Designing a Minibinder Against a Dehydrogenase

The target, a dehydrogenase or possibly one domain of it: MAFFSRLRAQRAATRELGEGVWRRAHDRFERSLDRVFQVVEGISDDQVYNQLVKEANEMADLLPTVRQLCCTAHQLTPSNDEHIPQSTAGVHRSLTKSANDLATTAQVIAMMRMQAEAGENIDIESVRHRAQLVKEDVGRAAQLLTENE

The starting binder, 76 residues long: MSEPAKDYLKAMDKYIKLRDSVGKFSDVEEFLEKNDKLKDEAEEAGDKALAAAGGNKEAIKELKSLLIEKGFDPDF

The predicted pose of the binder on its target:
């Protein structure tokens, strides 16, 4: 299993994030994404699993963008404590909102797992909607960061 | 501690308790409606608490520590 090797590689790459709010924003998104995959991996129904893993992979595809946004934000407004720089506070809020929506997605998937185990039909539209919110919040963070240049 | 900070901590308690109780919901839309409402209320209360702190670093640090004790990562 490559989980620890991947975690060590991510830690080495995140040295560019500093030790403040930008590192914590990146790590919060990554932790929420890990929770999504953890819940999806617990699904035993192959059809439900295949539908949800596709949505999880789409959200995972955002992680490189989130990392780059946090690195760029740290370059523009460095942070090594808990103070959120005022000029980039909107960027930080949008990234935090995206991580929260991702964490909510994991909870919805957990509910859908219980529904599938009870023999109920699964409608993944709630997951798709939450994934779209995550994408929109990351996109807004990117837009706001570009305007700070 | 200010009254807005106390209100914020109470709103966060409600939000965290909802999220910890997700397994008790059988209706996804019911959970999401309550989650979005409590999240919005907690965010509004947090904005007021930070405004009341007025940039006082010690007041903000104390508030962050109390949120961390509740298992929440502050976004300020």
């Amino acid at each position: 299993m490559a989980f620890f090797s991947r975690l060590r590689a991510q830690r080495a790459a995140t040295r560019e994030l500093g030790e403040g709010v930008w590192r914590r924003a990146h790590d919060r998104f990554e932790r929420s994404l890990d929770r999504v995959f953890q819940v999806v991996e617990g699904i035993s129904d192959d059809q439900v699993y295949n539908q949800l893993v596709k949505e999880a992979n789409e959200m995972a595809d955002l992680l490189p963008t989130v990392r780059q946004l946090c690195c760029t934000a740290h370059q523009l407004t460095p942070s090594n404590d808990e103070h959120i720089p005022q000029s980039t506070a909107g960027v930080h809020r949008s990234l935090t909102k995206s991580a929260n929506d991702l964490a909510t997605t994991a909870q919805v998937i957990a509910m859908m797992r219980m529904q599938a185990e009870a023999g109920e039909n699964i409608d993944i539209e709630s997951v798709r909607h939450r994934a779209q919110l995550v994408k929109e919040d990351v996109g807004r963070a990117a837009q706001l960061l570009t305007e700070n240049e | 501690m200010s009254e807005p900070a106390k209100d914020y901590l109470k709103a966060m308690d409600k939000y965290i308790k909802l999220r910890d109780s997700v397994g008790k919901f059988s209706d996804v839309e019911e959970f999401l409606e309550k989650n979005d409402k409590l999240k919005d209320e907690a965010e509004e209360a947090g904005d007021k608490a930070l405004a009341a702190a007025g940039g006082n670093k010690e007041a903000i640090k104390e508030l962050k520590s109390l949120l961390i004790e509740k298992g929440f990562d502050p976004d300020f």

The site is mostly helical. Target V108 and M111 form a hydrophobic patch, covered by binder V22, F25, V28, F31 and L32. Beside it, the target's polar N100, T104 and Q107 hydrogen-bond with binder Y15 and R19, while target R31, R93, D101 and R130 form salt bridges with the binder. Every structure and binding outcome here is computed rather than measured. Each step modifies the running best, initially the starting binder, and substitutions always refer to the binder.

1. R19I, L32K, K61L and D73E on the target: probable impairment, and a large one in the prediction. No reliable pose emerges. Isoleucine cannot reproduce R19's side-chain hydrogen bonds to target T104 and Q107, and lysine brings a positive charge to where L32 lay against target V108 and R130. Either could be costly, and the starting binder stays.

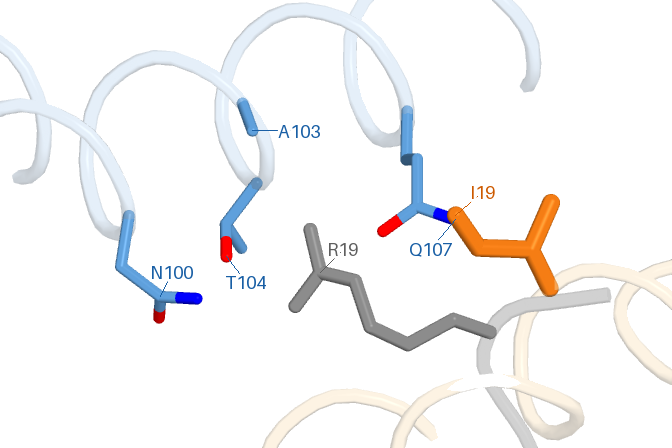
R19I overlaid on the earlier pose, with the old side chain gray, the new one orange, and target N100, A103, T104 and Q107 blue. Dashes in these pictures mark polar contacts in a single prediction; the text counts only contacts that most of the models share.

2. Predicted binding after R19Y and S26A is weaker. Binder S26 reaches target Q115 through its backbone, which alanine could also do, so suspicion falls on replacing the arginine that bonds to target T104 and Q107. The variant's placement is too uncertain to confirm this.

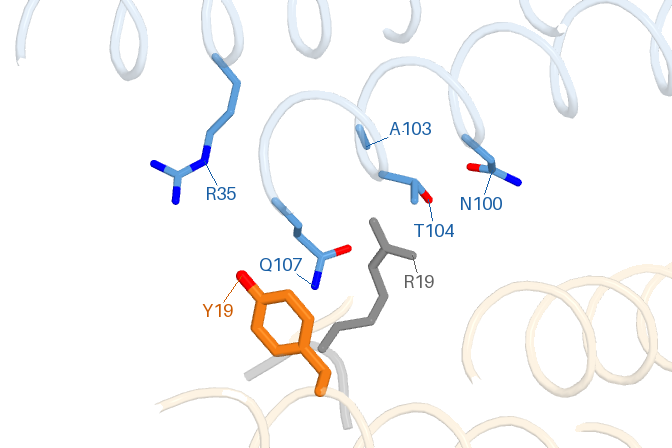
R19Y beside target N100, A103, T104 and Q107.

3. What the Y15D, D36Y, K39R and K64D variant does to modelled binding, relative to the running best, is reduce it. Its new contacts are unresolved. D36Y removes the charge that pairs with target R130, Y15D shortens the side chain reaching target N100, and K64D puts an acid near target E82. Any of these may contribute.

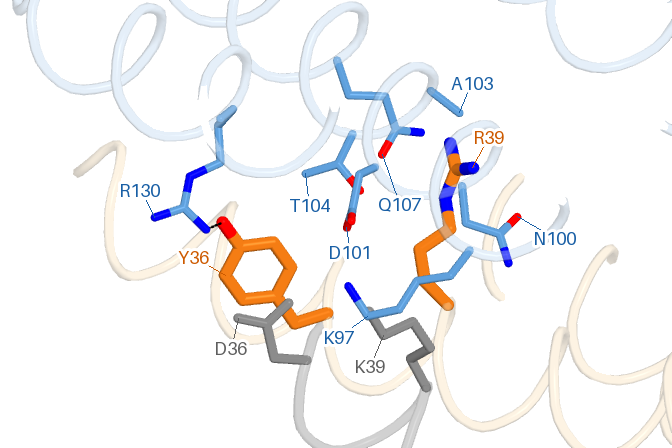
K39R and D36Y with target K97, N100, D101, T104 and R130.

4. As a variant of the running best, F31L with F72D is predicted to be a weaker binder of the target. Binder F31 rests on target M111, and the smaller leucine may cover it less well. Binder F72 has no consistent contact to lose, so without a dependable new pose its part is unexplained.

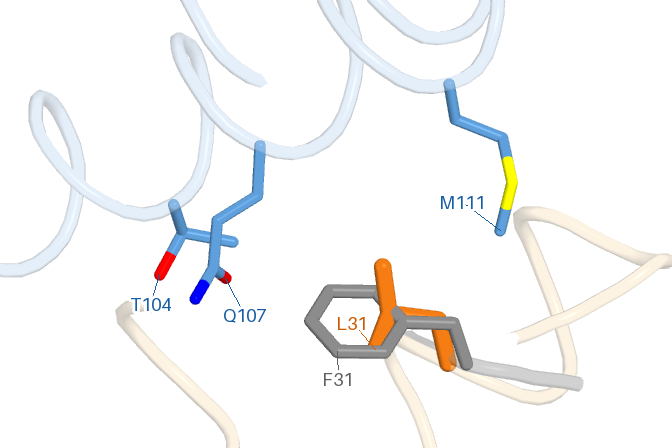
F31L near target T104, Q107 and M111.

5. The binder is altered by G23D and D36K. Its computed grip on the target is thereby loosened, and it finds no clear placement. Binder G23 only grazes target M114, whereas D36 forms a salt bridge with target R130. Turning that attraction into repulsion is the likelier cause.

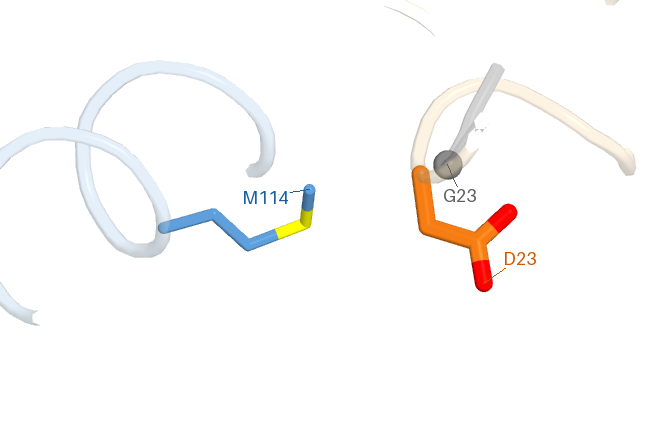
G23D next to target M114.

6. The pair F72W and D73T likely disfavors complex formation, according to the prediction. Threonine lacks the charge for D73's salt bridge with target R31, and tryptophan adds bulk to the same binder loop. Both are possible causes, since the variant cannot be placed with confidence.

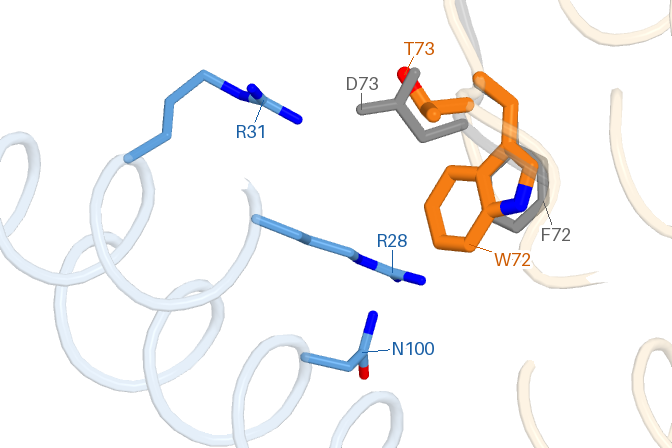
D73T and F72W overlaid on the earlier pose, with target R28, R31 and N100.

7. S26H, D27M, V28I and N35Y on the target: predicted impairment. Binder V28 sits against target V108 and M111, while binder D27 and N35 brush target M111 and T104 respectively. Every replacement is larger, so crowding is plausible, though no trustworthy pose shows it.

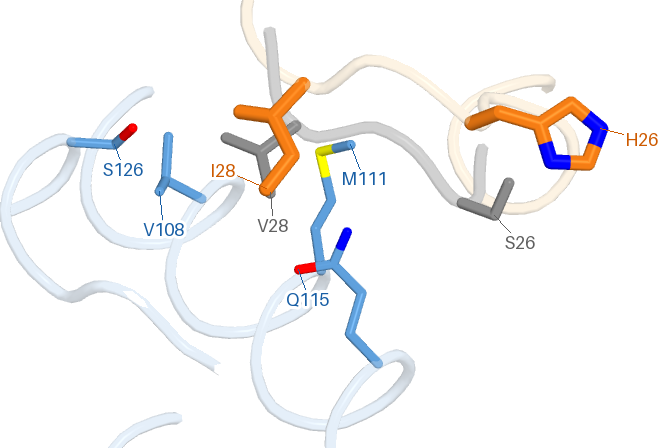
V28I and S26H with target V108, M111, Q115 and S126.

8. Predicted binding after A11K, R19F, K39Q and K64R is much stronger, and all are carried forward. Binder F19 lies on target A103 and Q107, keeping the backbone hydrogen bond to the latter, which suggests that a flat nonpolar ring can replace arginine's side-chain bonds. K39Q trades a salt bridge with target D101 for contact with target N100 and a hydrogen bond to T104. Binder R64 still meets target E82, though close to the like-charged target R24, and binder K11 makes no lasting contact. Elsewhere, binder N35 gains a hydrogen bond to target T104, binder E43 engages target K97 and N100, and binder Y15 loses its bond to N100. The credit belongs to the whole set.

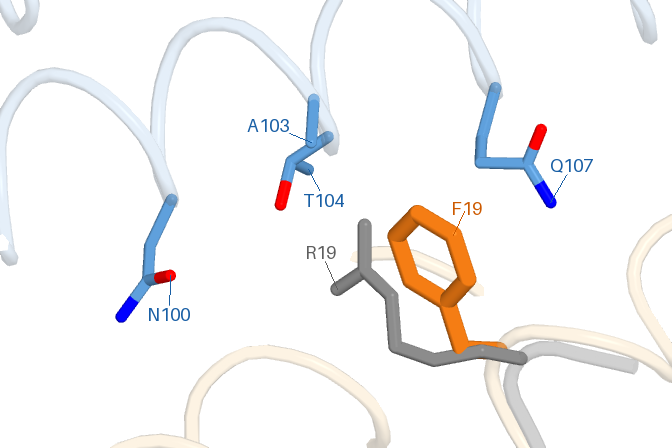
R19F with target N100, A103, T104 and Q107.

9. What F25N, D36R, E43D and F76Y do to computed binding is reduce it sharply, leaving no credible pose. D36R sets a positive charge against target R130. E43D keeps its charge but may be too short to reach target R93, K97 and N100 as the glutamate does. The other substitutions add polarity near target M111 and I84.

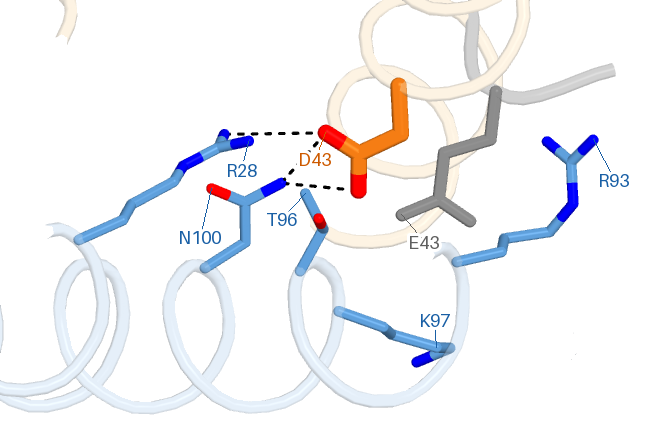
E43D among target R93, T96, K97 and N100.

10. As a variant of the running best, E29Q with E43M is predicted to be a stronger binder, and both substitutions are kept. Binder Q29 preserves the hydrogen bond to target S126. E43M gives up salt bridges with target R93 and K97 and a hydrogen bond to N100, and instead lies along target R93, T96 and K97. Arginine and lysine have long hydrocarbon stems, and covering them may be worth more than solvent-exposed charge pairs.

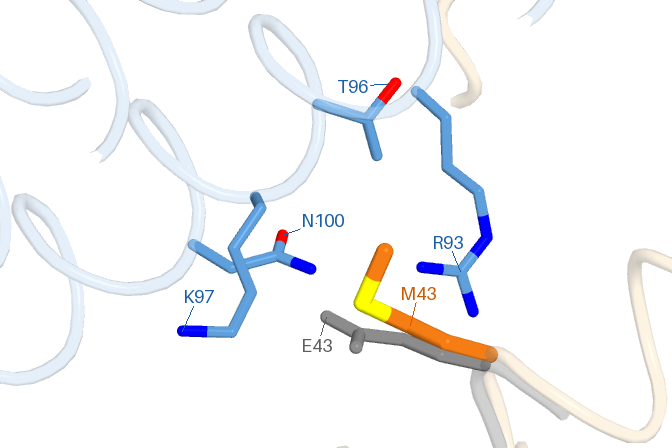
E43M with target R93, T96, K97 and N100.

11. The binder is altered by G23L, D40L, R64K and D75K. Its modelled grip is thereby greatly loosened. Binder D75 has a salt bridge with target R28 and hydrogen bonds to target H92 and T96, whereas lysine keeps only contact with T96. This loss probably outweighs binder L23's new packing on target A110 and M114 and binder K64's salt bridge with target E82. D40L removes only a faint contact with target K97.

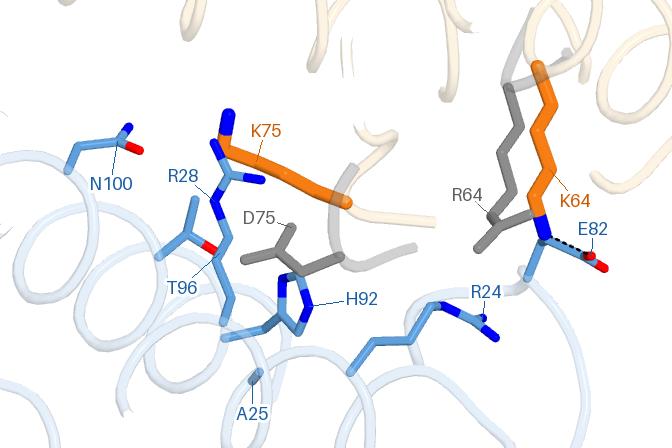
D75K and R64K with target R24, R28, E82, H92 and T96.

12. The pair D40E and D47Q likely leaves predicted complex formation about unaffected, and is not kept. Binder position 40 loses its marginal contact with target K97. Binder Q47 still leans on target R93, with a hydrogen bond replacing the salt bridge, so a neutral polar partner seems adequate there.

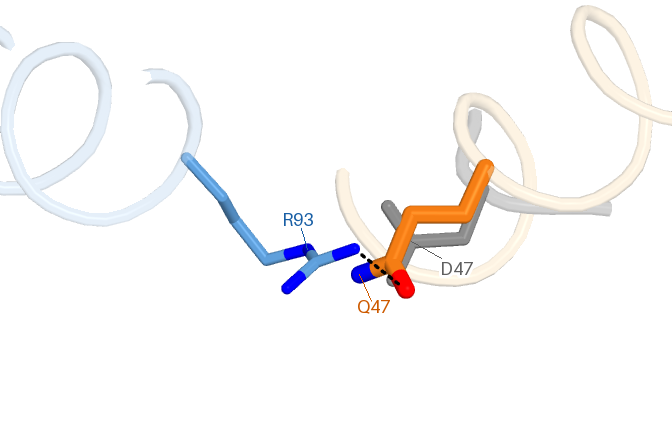
D47Q beside target R93.

13. V22Y, L32K, K61E and R64K on the target: severe predicted impairment, with the pose undetermined. As in step 1, L32K puts a charge by target V108 and R130. Tyrosine may also be too large for V22's place against target Q107 and M111, and K61E brings an acid up to target E82.

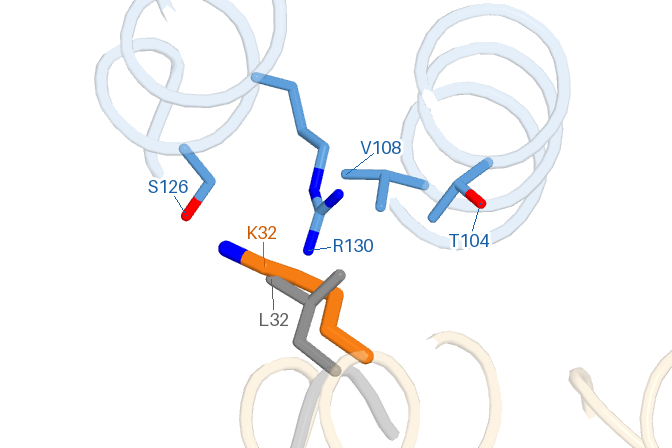
L32K with target T104, V108, S126 and R130.

14. Computed binding after L32S and M43E is weaker. The small serine hardly reaches target V108 and R130, and binder Q29 loses its hydrogen bond to target S126. Binder E43 recovers its earlier polar contacts and binder D40 pairs with target K97, but these apparently do not repay the lost leucine and methionine packing.

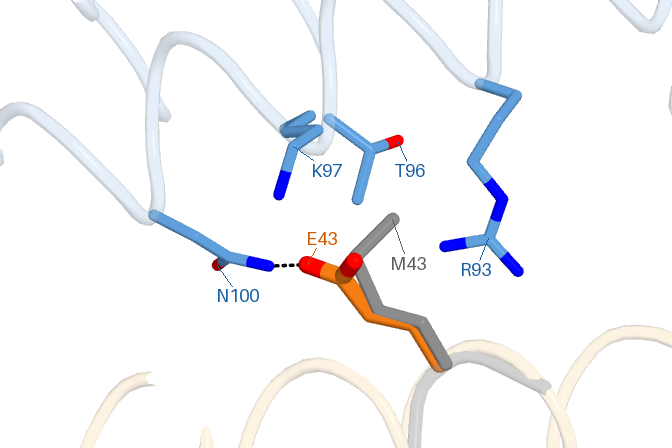
M43E near target R93, T96, K97 and N100.

15. What S26D, Q39S, K61L and D73E do to predicted binding is essentially nothing, so the running best stays. Binder D26 keeps the backbone bond to target Q115, and binder L61 still touches target E82, now joined by binder K57. Q39S loosens contact with target N100, and D73E loses its bonds to target R28 and R31. That K61L and D73E are tolerated here points toward R19I or L32K in step 1, although the background differs.

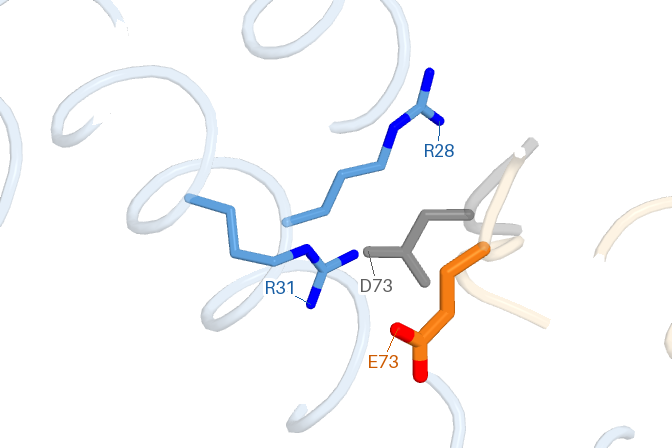
D73E with target R28 and R31.

16. As a variant of the running best, I60H with R64D is modelled as a far weaker binder. Both positions leave target E82: binder H60 just brushes target H83, and binder D64 meets target I84. The whole binder shifts, gaining contacts with target D81, D101 and T104 while losing others with T96, N100 and Q107. Repulsion from target E82, lost isoleucine packing, or both may drive the move.

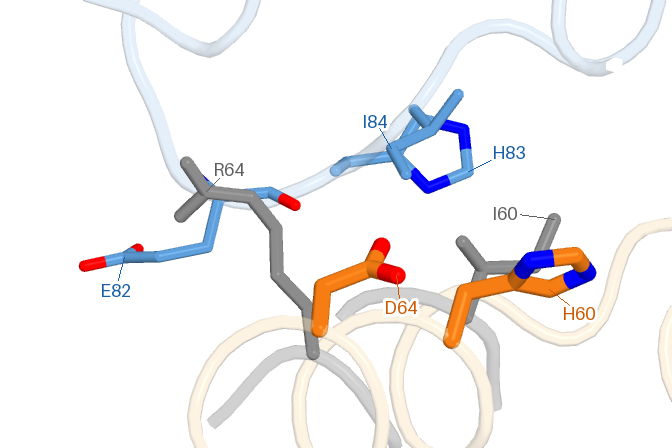
R64D and I60H with target E82, H83 and I84, the old binder overlaid on the new pose.

17. The binder is altered by F19V and D36K. Its predicted grip is thereby loosened. Valine still touches target Q107 but loses the backbone bond to it and the contact with target A103, and binder V22 also comes off Q107. Binder K36 finds no steady partner in place of the salt bridge with target R130. Either loss could explain the result.

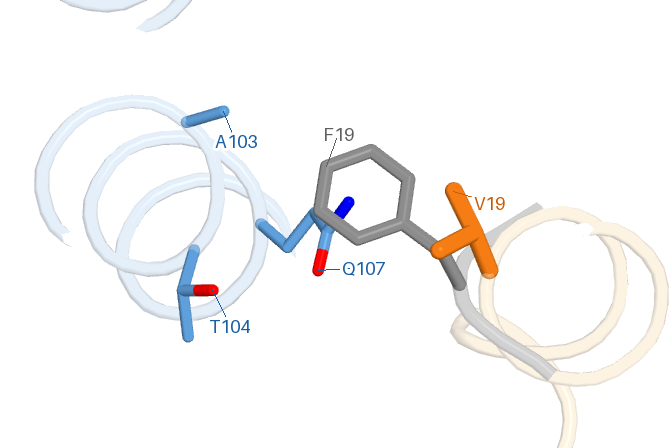
F19V beside target A103, T104 and Q107.

18. The set D13A, G23D, D27S and Q39R is expected to leave complex formation much the same, and is not kept. The first three positions have little or no target contact before or after. Binder R39 gains a salt bridge with target D101 but sits near the positive target K97 and R130, and contacts with target T96, Q115 and S126 are lost elsewhere, so the effects may cancel. Tolerance of G23D supports D36K as the cause in step 5.

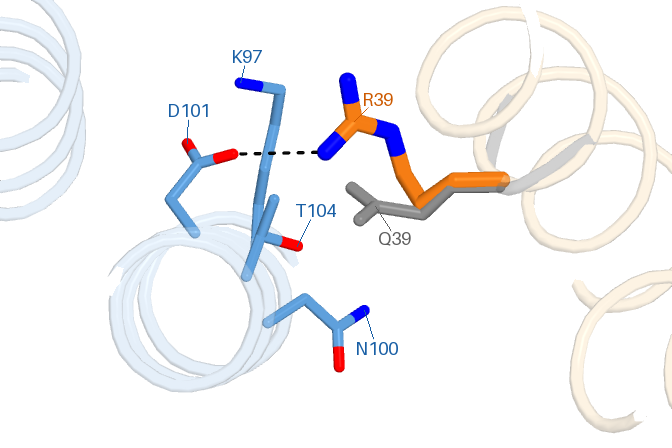
Q39R with target K97, N100, D101 and T104.

The best design overall comes from step 10. It carries A11K, R19F, E29Q, K39Q, E43M and K64R, has a confidently modelled interface, and is predicted to bind far better than the start.

Its sequence: MSEPAKDYLKKMDKYIKLFDSVGKFSDVQEFLEKNDKLQDEAMEAGDKALAAAGGNKEAIKELRSLLIEKGFDPDF

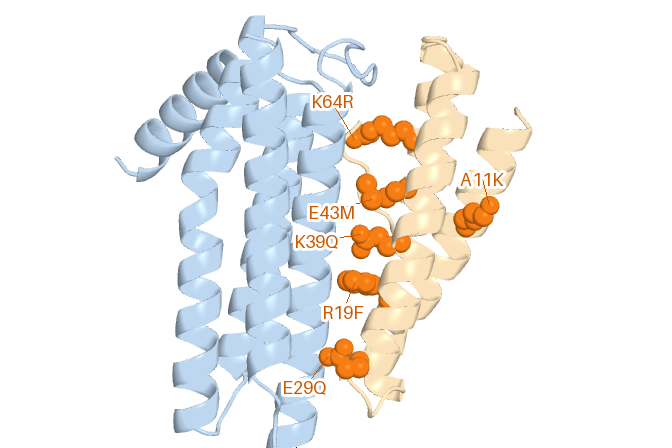
The whole final complex, with the target pale blue, the binder pale orange, and side chains that differ from the start as orange spheres.

The predictions favor a binder that lays nonpolar side chains along the target's helical face, though substitutions always come in groups here and each preference is an inference. Binder V22, V28, F31 and L32 cover target Q107, V108 and M111. Phenylalanine at binder position 19 spans target A103 and Q107, whereas isoleucine, valine and even tyrosine appear there only in variants predicted to be weaker. Methionine at binder position 43 suits target T96 and the stems of R93 and K97.

Around this core, the predictions favor acids at binder positions 36 and 75, facing target R130 and R28 respectively, and binder I60 and R64 against target E82. Neutral amides at binder positions 29, 35 and 39 meet target S126, T104 and N100, while binder positions 26, 39, 40, 47, 61 and 73 appear to allow some variety. The changes to avoid are a positive charge at binder position 36 or 75, lysine or serine at 32, and an acid at 64.